The target is a GNAT family acetyltransferase from Gammaproteobacteria, with the sequence: MSIEIIKEAAWPEILKLQSEVYQLVDPESLEVLKDKWSRTPKCCFIYRDCEELKGYLLAHSWNKEQPPKLFNALPKNTEGDILFLHDLAIASSSFCQGIGSKLMKHLVGIATGLGFKEIRLVSVQNSEMFWQRQGFKPLPEKVCKSYGADAQLMWRKL

The starting design is an 84-residue minibinder: MPRYSFEVVGRNVVWMLVRADSTDAEAKEYVREVGAELAADPKYRGRRFTVFVFESDGDVSSTRDWSKYPLRSYMRLDADGEVQ

Modelled complex:
């Protein structure tokens, strides 16, 4: 098994997994995802086991209190002390193998070494318990309706 | 034998295999043909797709281990099956 940075060749498998995980929502376009990936590529990973992609994580630098708008390319300048965790997706066949926690531990180590001060994310689909176990706490700011009705901005210190 | 093959591997994702000696114009025409086929199929009609194009030095028709084929390009199909 390995955790690897994302390279161009991984995108077919990343989109395949995205389509399996997010069956009830319209996906962001590949162009939008690659824009986000290109901002902080050192913080974007895949988890591979037996040559099979079992998970991916996308994060990028950020500098605003409001989360980025979904379905749009990021603003020109996103440099800042916040690492925004855009997406963490795990193959359903691989649940209970701790892949999400392994990807998060790897991200925390890399992000700390790069000088980020905090990670933020928008919790959706009732995922708050998982994120609380990863050390995240809710923030009171309202999030854009494009994230859905159950969306909750969360953060953790690095 | 066939000049390409493809598989719908996700809700909005197609993987296509072409011969490595295919030109960019030929690969685009193959994507256009796939778009027409998917737009005509009630199971897929109205969906947008990302088509990832892989290439092979050999046969493109056999059962495949996609991990051995290099990724060449990708193209998008809109809801009407047209290449963007």
């Amino acid at each position: 098994m390995s955790i690897e940075i994302i390279k161009e060749a991984a995108w077919p498998e990343i989109l395949k997994l995205q389509s399996e995980v997010y069956q009830l929502v319209d996906p962001e376009s590949l162009e939008v995802l690659k824009d986000k990936w290109s901002r902080t590529p050192k913080c974007c990973f895949i988890y591979r086991d037996c040559e099979e992609l079992k998970g991916y994580l996308l994060a990028h630098s950020w500098n605003k209190e409001q989360p980025p708008k979904l379905f749009n390319a990021l603003p020109k300048n996103t440099e800042g002390d916040i690492l925004f965790l855009h997406d963490l997706a795990i193959a359903s066949s691989s649940f209970c193998q701790g892949i999400g926690s392994k990807l998060m531990k790897h991200l925390v180590g890399i992000a700390t070494g790069l000088g980020f001060k905090e990670i933020r994310l928008v919790s959706v689909q009732n995922s708050e318990m998982f994120w609380q176990r990863q050390g995240f706490k809710p923030l009171p700011e309202k999030v854009c309706k494009s994230y859905g009705a159950d969306a909750q901005l969360m953060w953790r210190k690095l | 034998m066939p000049r390409y093959s493809f598989e719908v591997v996700g809700r909005n994702v197609v993987w296509m295999l072409v011969r490595a000696d295919s030109t960019d114009a030929e690969a685009k025409e193959y994507v256009r043909e796939v778009g027409a086929e998917l737009a005509a199929d009630p199971k897929y009609r109205g969906r947008r797709f990302t088509v990832f194009v892989f290439e092979s030095d050999g046969d493109v028709s056999s059962t495949r281990d996609w991990s051995k084929y290099p990724l060449r390009s990708y193209m998008r199909l809109d809801a009407d099956g047209e290449v963007q």

The site is largely helical, and the binder lays its strands across it. Target W11, P12, L15 and L30 form a hydrophobic patch, bordered by the polar E13, K16, S19, Q23 and E31. Binder V13, W15, T50, F52, F54, L71 and Y74 cover the patch, while V9, R11 and R76 meet its border. All structures and binding effects described here are computed, not measured. Each variant is made from the incumbent, the best design so far, and residues belong to the binder unless assigned to the target.

The first variant combines G10L in strand 1, where glycine grazes target S19, with Y74K in strand 4, where tyrosine rests on target L30. With both in place, predicted binding falls sharply. No reliable pose emerges; crowding at position 10 or a charge beside the target leucine could each be responsible.

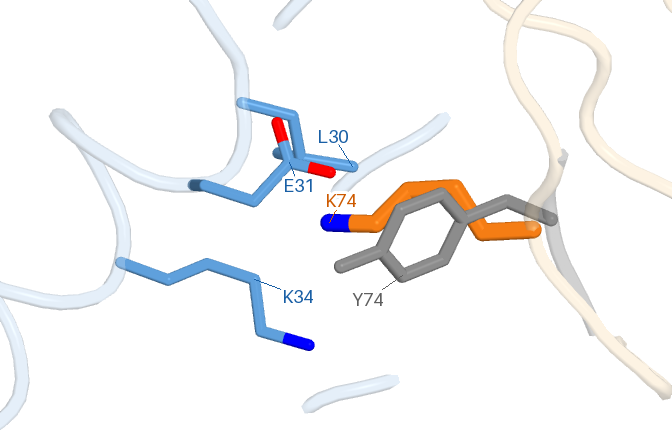
Y74K overlaid on the earlier pose, with the old side chain gray, the new one orange and target L30, E31 and K34 blue. Only one of the repeated predictions is pictured each time, with dashes for its possible hydrogen bonds; some don't hold up in repeat predictions, and the text doesn't count them.

F52 in strand 3 lies against target W11, P12, L15 and L30, and R76 in strand 4 forms a salt bridge with target E31. Introducing F52Q and R76Q greatly weakens modelled binding. The binder cannot be placed with confidence, plausibly because a polar amide suits the hydrophobic patch poorly, although the two effects are not separated.

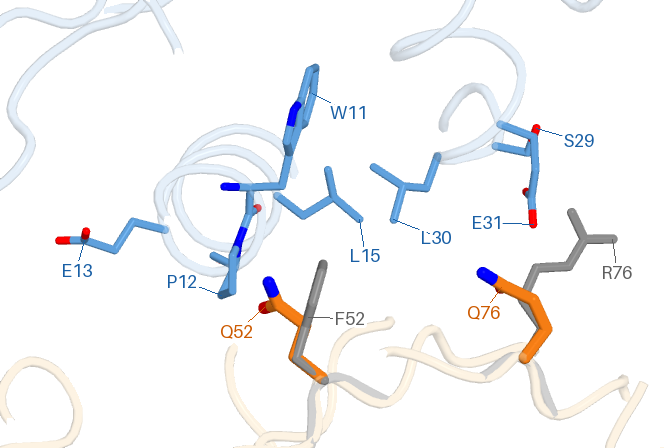
F52Q and R76Q overlaid on the earlier pose, near target W11, P12, L15, L30 and E31.

W15F shrinks a strand 2 ring that touches target P12, E13 and K16. Predicted binding strength seems lower than for the incumbent. Of those partners, F15 keeps only P12. New contacts elsewhere, including W66 with target E13, apparently fail to compensate for the shorter reach in this background.

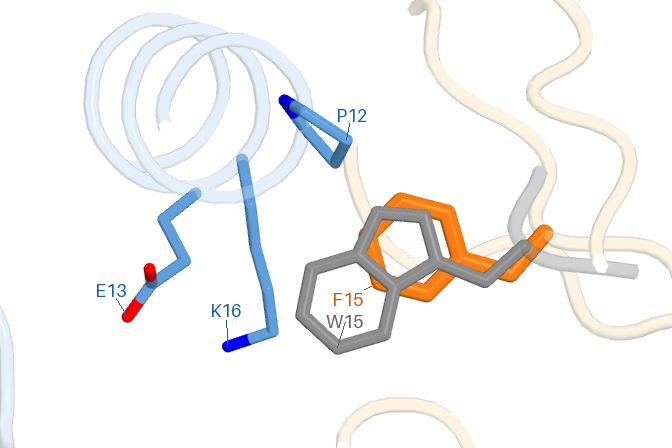
W15F beside target P12, E13 and K16.

F52L replaces the ring at the centre of the hydrophobic patch with a smaller aliphatic side chain. Its effect is to reduce computed binding severely. Leucine retains target P12 and L15 but loses W11 and L30, and the pose shifts. Hydrophobicity alone appears insufficient without the shape to span the patch.

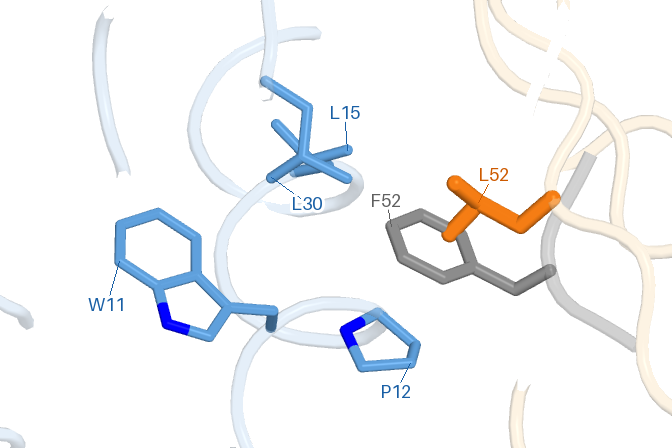
F52L among target W11, P12, L15 and L30.

F52Y adds a hydroxyl to the same ring, while Y74M exchanges the aromatic contact with target L30 for a flexible chain. Following these mutations, the modelled complex shows greatly impaired binding. There is no dependable pose from which to apportion the loss.

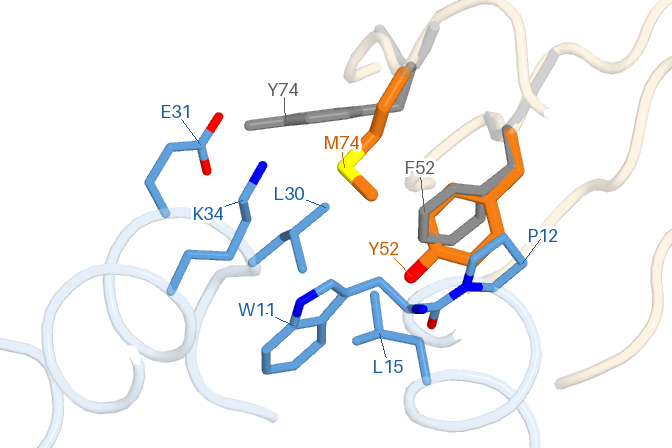
F52Y and Y74M overlaid on the earlier pose, near target W11, P12, L15 and L30.

V13Y puts a large aromatic residue in strand 2, where valine meets target L15. The prediction is that binding is far down. The new contacts are uncertain, but tyrosine probably overfills a space suited to a compact side chain.

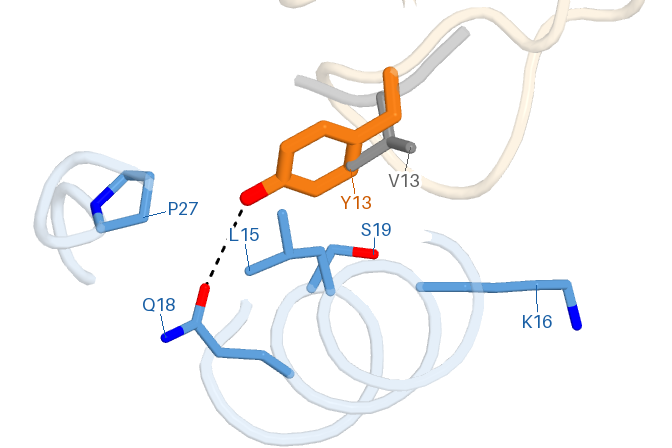
V13Y with target L15, K16, Q18, S19 and P27.

G10A adds a methyl group to the strand 1 glycine that skims target S19. With it in place, predicted binding rises, and the mutation is carried forward. A10 packs against target K16, and the neighbouring R11 and N12 gain backbone hydrogen bonds to target S19. Alanine may fill a small gap while steadying the adjacent loop.

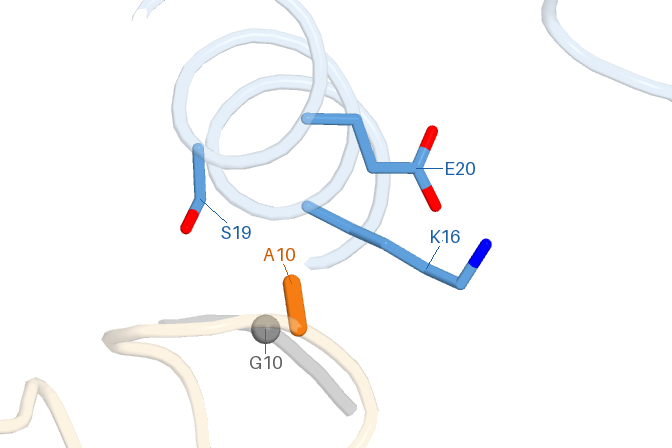
G10A near target K16, S19 and E20.

Y74R replaces the tyrosine lying on target L30 with a long cationic side chain. This mutation markedly weakens predicted binding, and no convincing pose is found. The target leucine seems to prefer an uncharged aromatic partner, which also fits the paired variants containing lysine or methionine here.

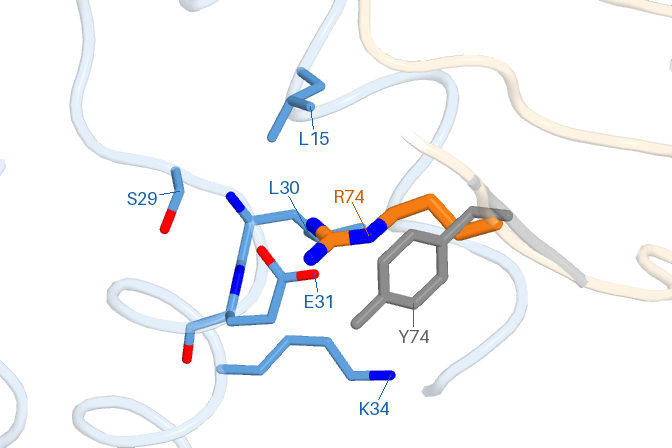
Y74R overlaid on the earlier pose, near target L30, E31 and K34.

F52Y is next made alone, on the ring that touches target W11, P12, L15 and L30. Computed binding strength seems far lower than for the incumbent. No pose is trustworthy, but the hydroxyl evidently suffices for the loss, perhaps because it crowds the patch or is buried without a hydrogen-bond partner.

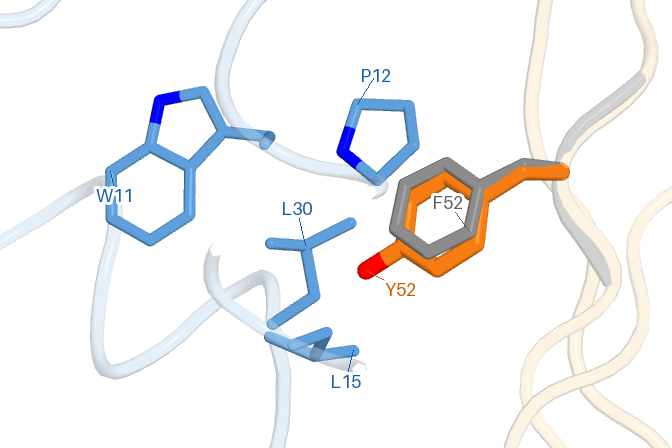
F52Y overlaid on the earlier pose, among target W11, P12, L15 and L30.

A10L enlarges the alanine against target K16, and L71G removes a loop side chain that touches target P12. What the pair does is cut predicted binding steeply, leaving the pose unresolved. Both variants with L10 fare badly, which suggests limited room, but neither isolates it, and G71 may also cost packing and loop rigidity.

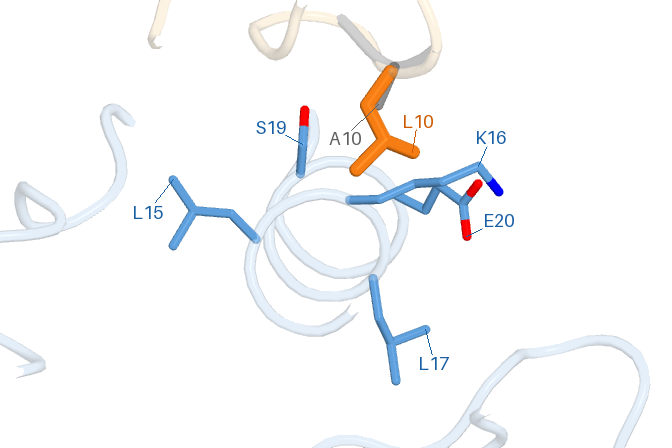
A10L overlaid on the earlier pose, near target L15, K16, S19 and E20.

S67K alters a loop serine with no steady target contact, while R76E reverses the charge paired with target E31. Following both mutations, the modelled complex shows improved binding, and this variant becomes the incumbent. K67 hydrogen-bonds to the backbone of target E51, despite the like charge of target R48 nearby, and E76 only brushes target L30. N12 now meets target P27, and W66 replaces W15 against target E13. Neither mutation can be credited alone, but the original salt bridge appears dispensable.

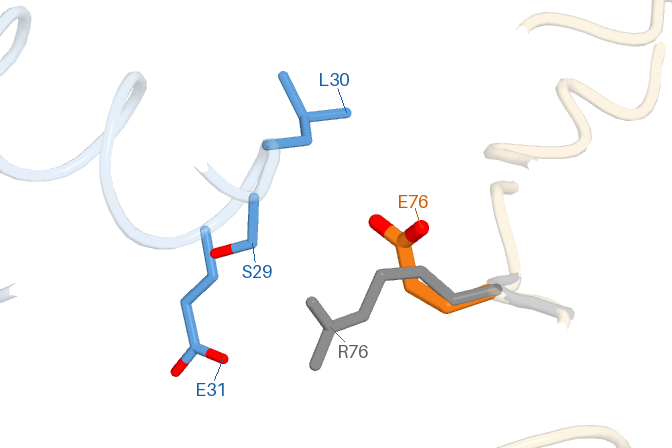
R76E beside target S29, L30 and E31.

V9I enlarges a strand 1 residue resting on target K16, and W15D puts a carboxylate where the indole covers target P12 and K16. The computed verdict is that binding is far down. No reliable pose remains; stripping the aromatic cover from the target proline is a likely cause, though I9 may contribute.

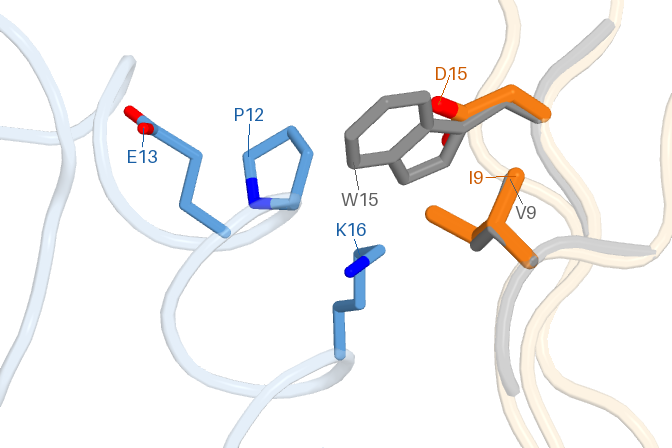
W15D and V9I overlaid on the earlier pose, near target P12, E13 and K16.

N12R lengthens a loop residue that touches target P27 and makes a backbone hydrogen bond to target S19. With arginine in place, predicted binding stays about level, and the incumbent is retained. Both contacts persist, presumably because neither requires the asparagine amide.

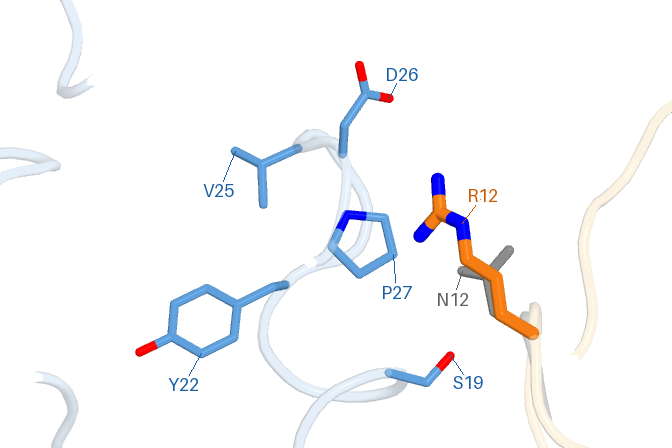
N12R with target S19, Y22, V25, D26 and P27.

F52Y is now made in the incumbent carrying K67 and E76, again altering the ring over the hydrophobic patch. It drastically weakens modelled binding and yields no credible pose. The intolerance of the hydroxyl thus seems local, persisting across the backgrounds examined.

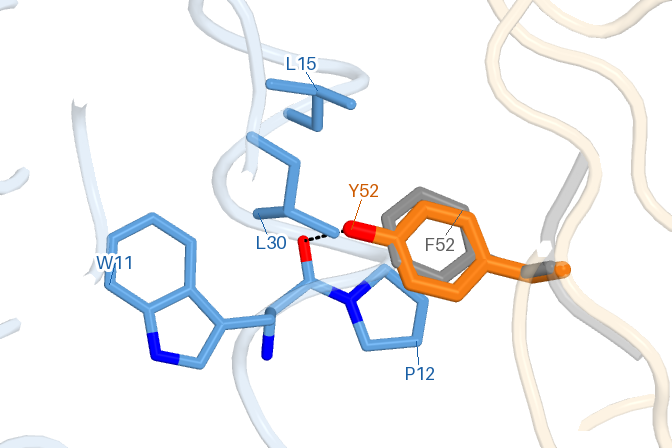
F52Y facing target W11, P12, L15 and L30.

R11P changes a loop residue with a backbone hydrogen bond to target S19, and W15F trims the ring on target P12 and K16. Predicted binding strength seems higher than for the incumbent, and both mutations are kept. P11 lies against target S19 and Q23, while F15 touches only target P12. N12 gains a further hydrogen bond to target S19, and K67 a salt bridge with target E13. Since W15F alone was unfavorable earlier, proline may supply the gain by stiffening the loop. However, W15 has already ceded target E13 to W66 in this background, so the smaller ring may also cost less.

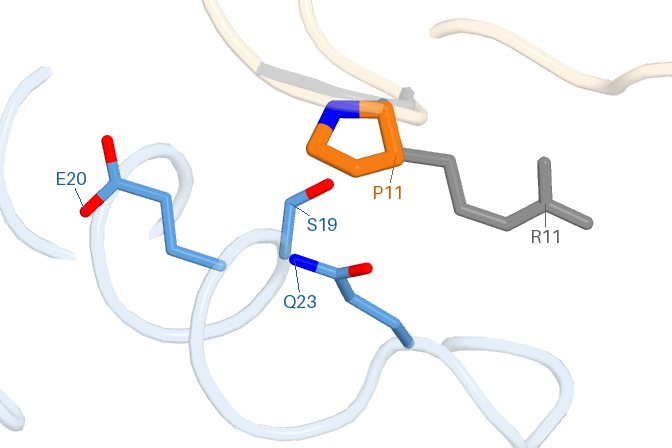
R11P near target S19, E20 and Q23.

M1S changes the N-terminal residue, which has no stable target contact, and N12R replaces the asparagine bonded to target S19 and resting on target P27. Together they leave computed binding much as it was, and neither is adopted. S1 still makes no steady contact. R12 keeps the backbone bond and the packing, but trades the other bond to target S19 for one to the backbone of target Y22, apparently an even exchange.

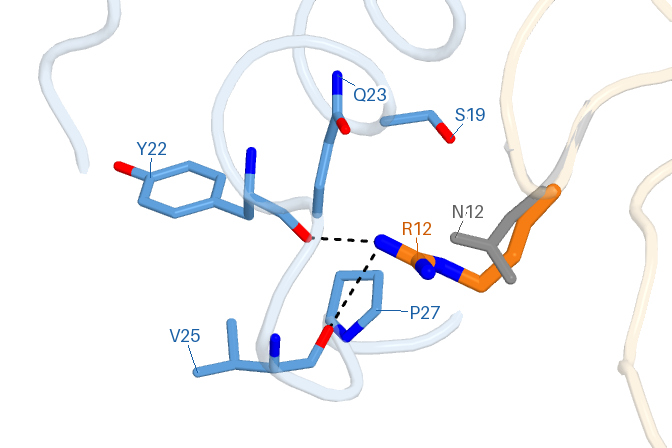
N12R with target S19, Y22, Q23, V25 and P27.

The best design overall carries G10A, R11P, W15F, S67K and R76E, and is predicted to bind far better than the start, with a confidently modelled interface: MPRYSFEVVAPNVVFMLVRADSTDAEAKEYVREVGAELAADPKYRGRRFTVFVFESDGDVSSTRDWKKYPLRSYMELDADGEVQ

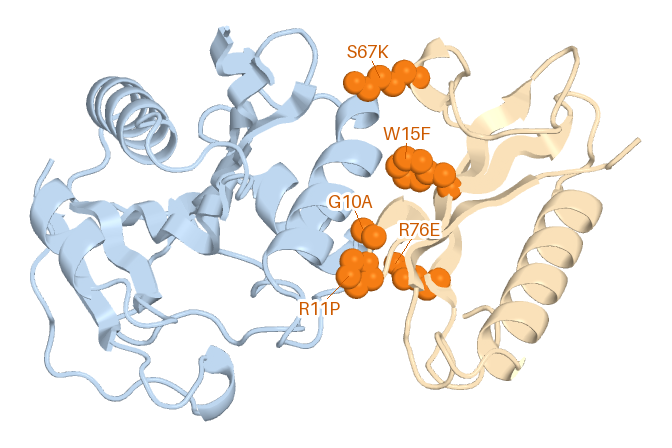
The whole final complex, with the target pale blue, the binder pale orange and side chains that differ from the start as orange spheres.

The predictions favor a binder that covers the target's hydrophobic patch with closely fitted side chains: phenylalanine at 52 spanning target W11, P12, L15 and L30, tyrosine at 74 on target L30, a compact valine at 13 on target L15, and an aromatic ring at 15 over target P12, supported by T50, F54 and L71. At the border they favor alanine at 10 against target K16 and a loop that hydrogen-bonds to target S19, with either asparagine or arginine at 12. P11 with F15, and K67 with E76, are favored as pairs. They argue against a smaller or more polar residue at 52, bulk at 13 and positive charge at 74, and, less certainly, against leucine at 10, aspartate at 15 and glycine at 71.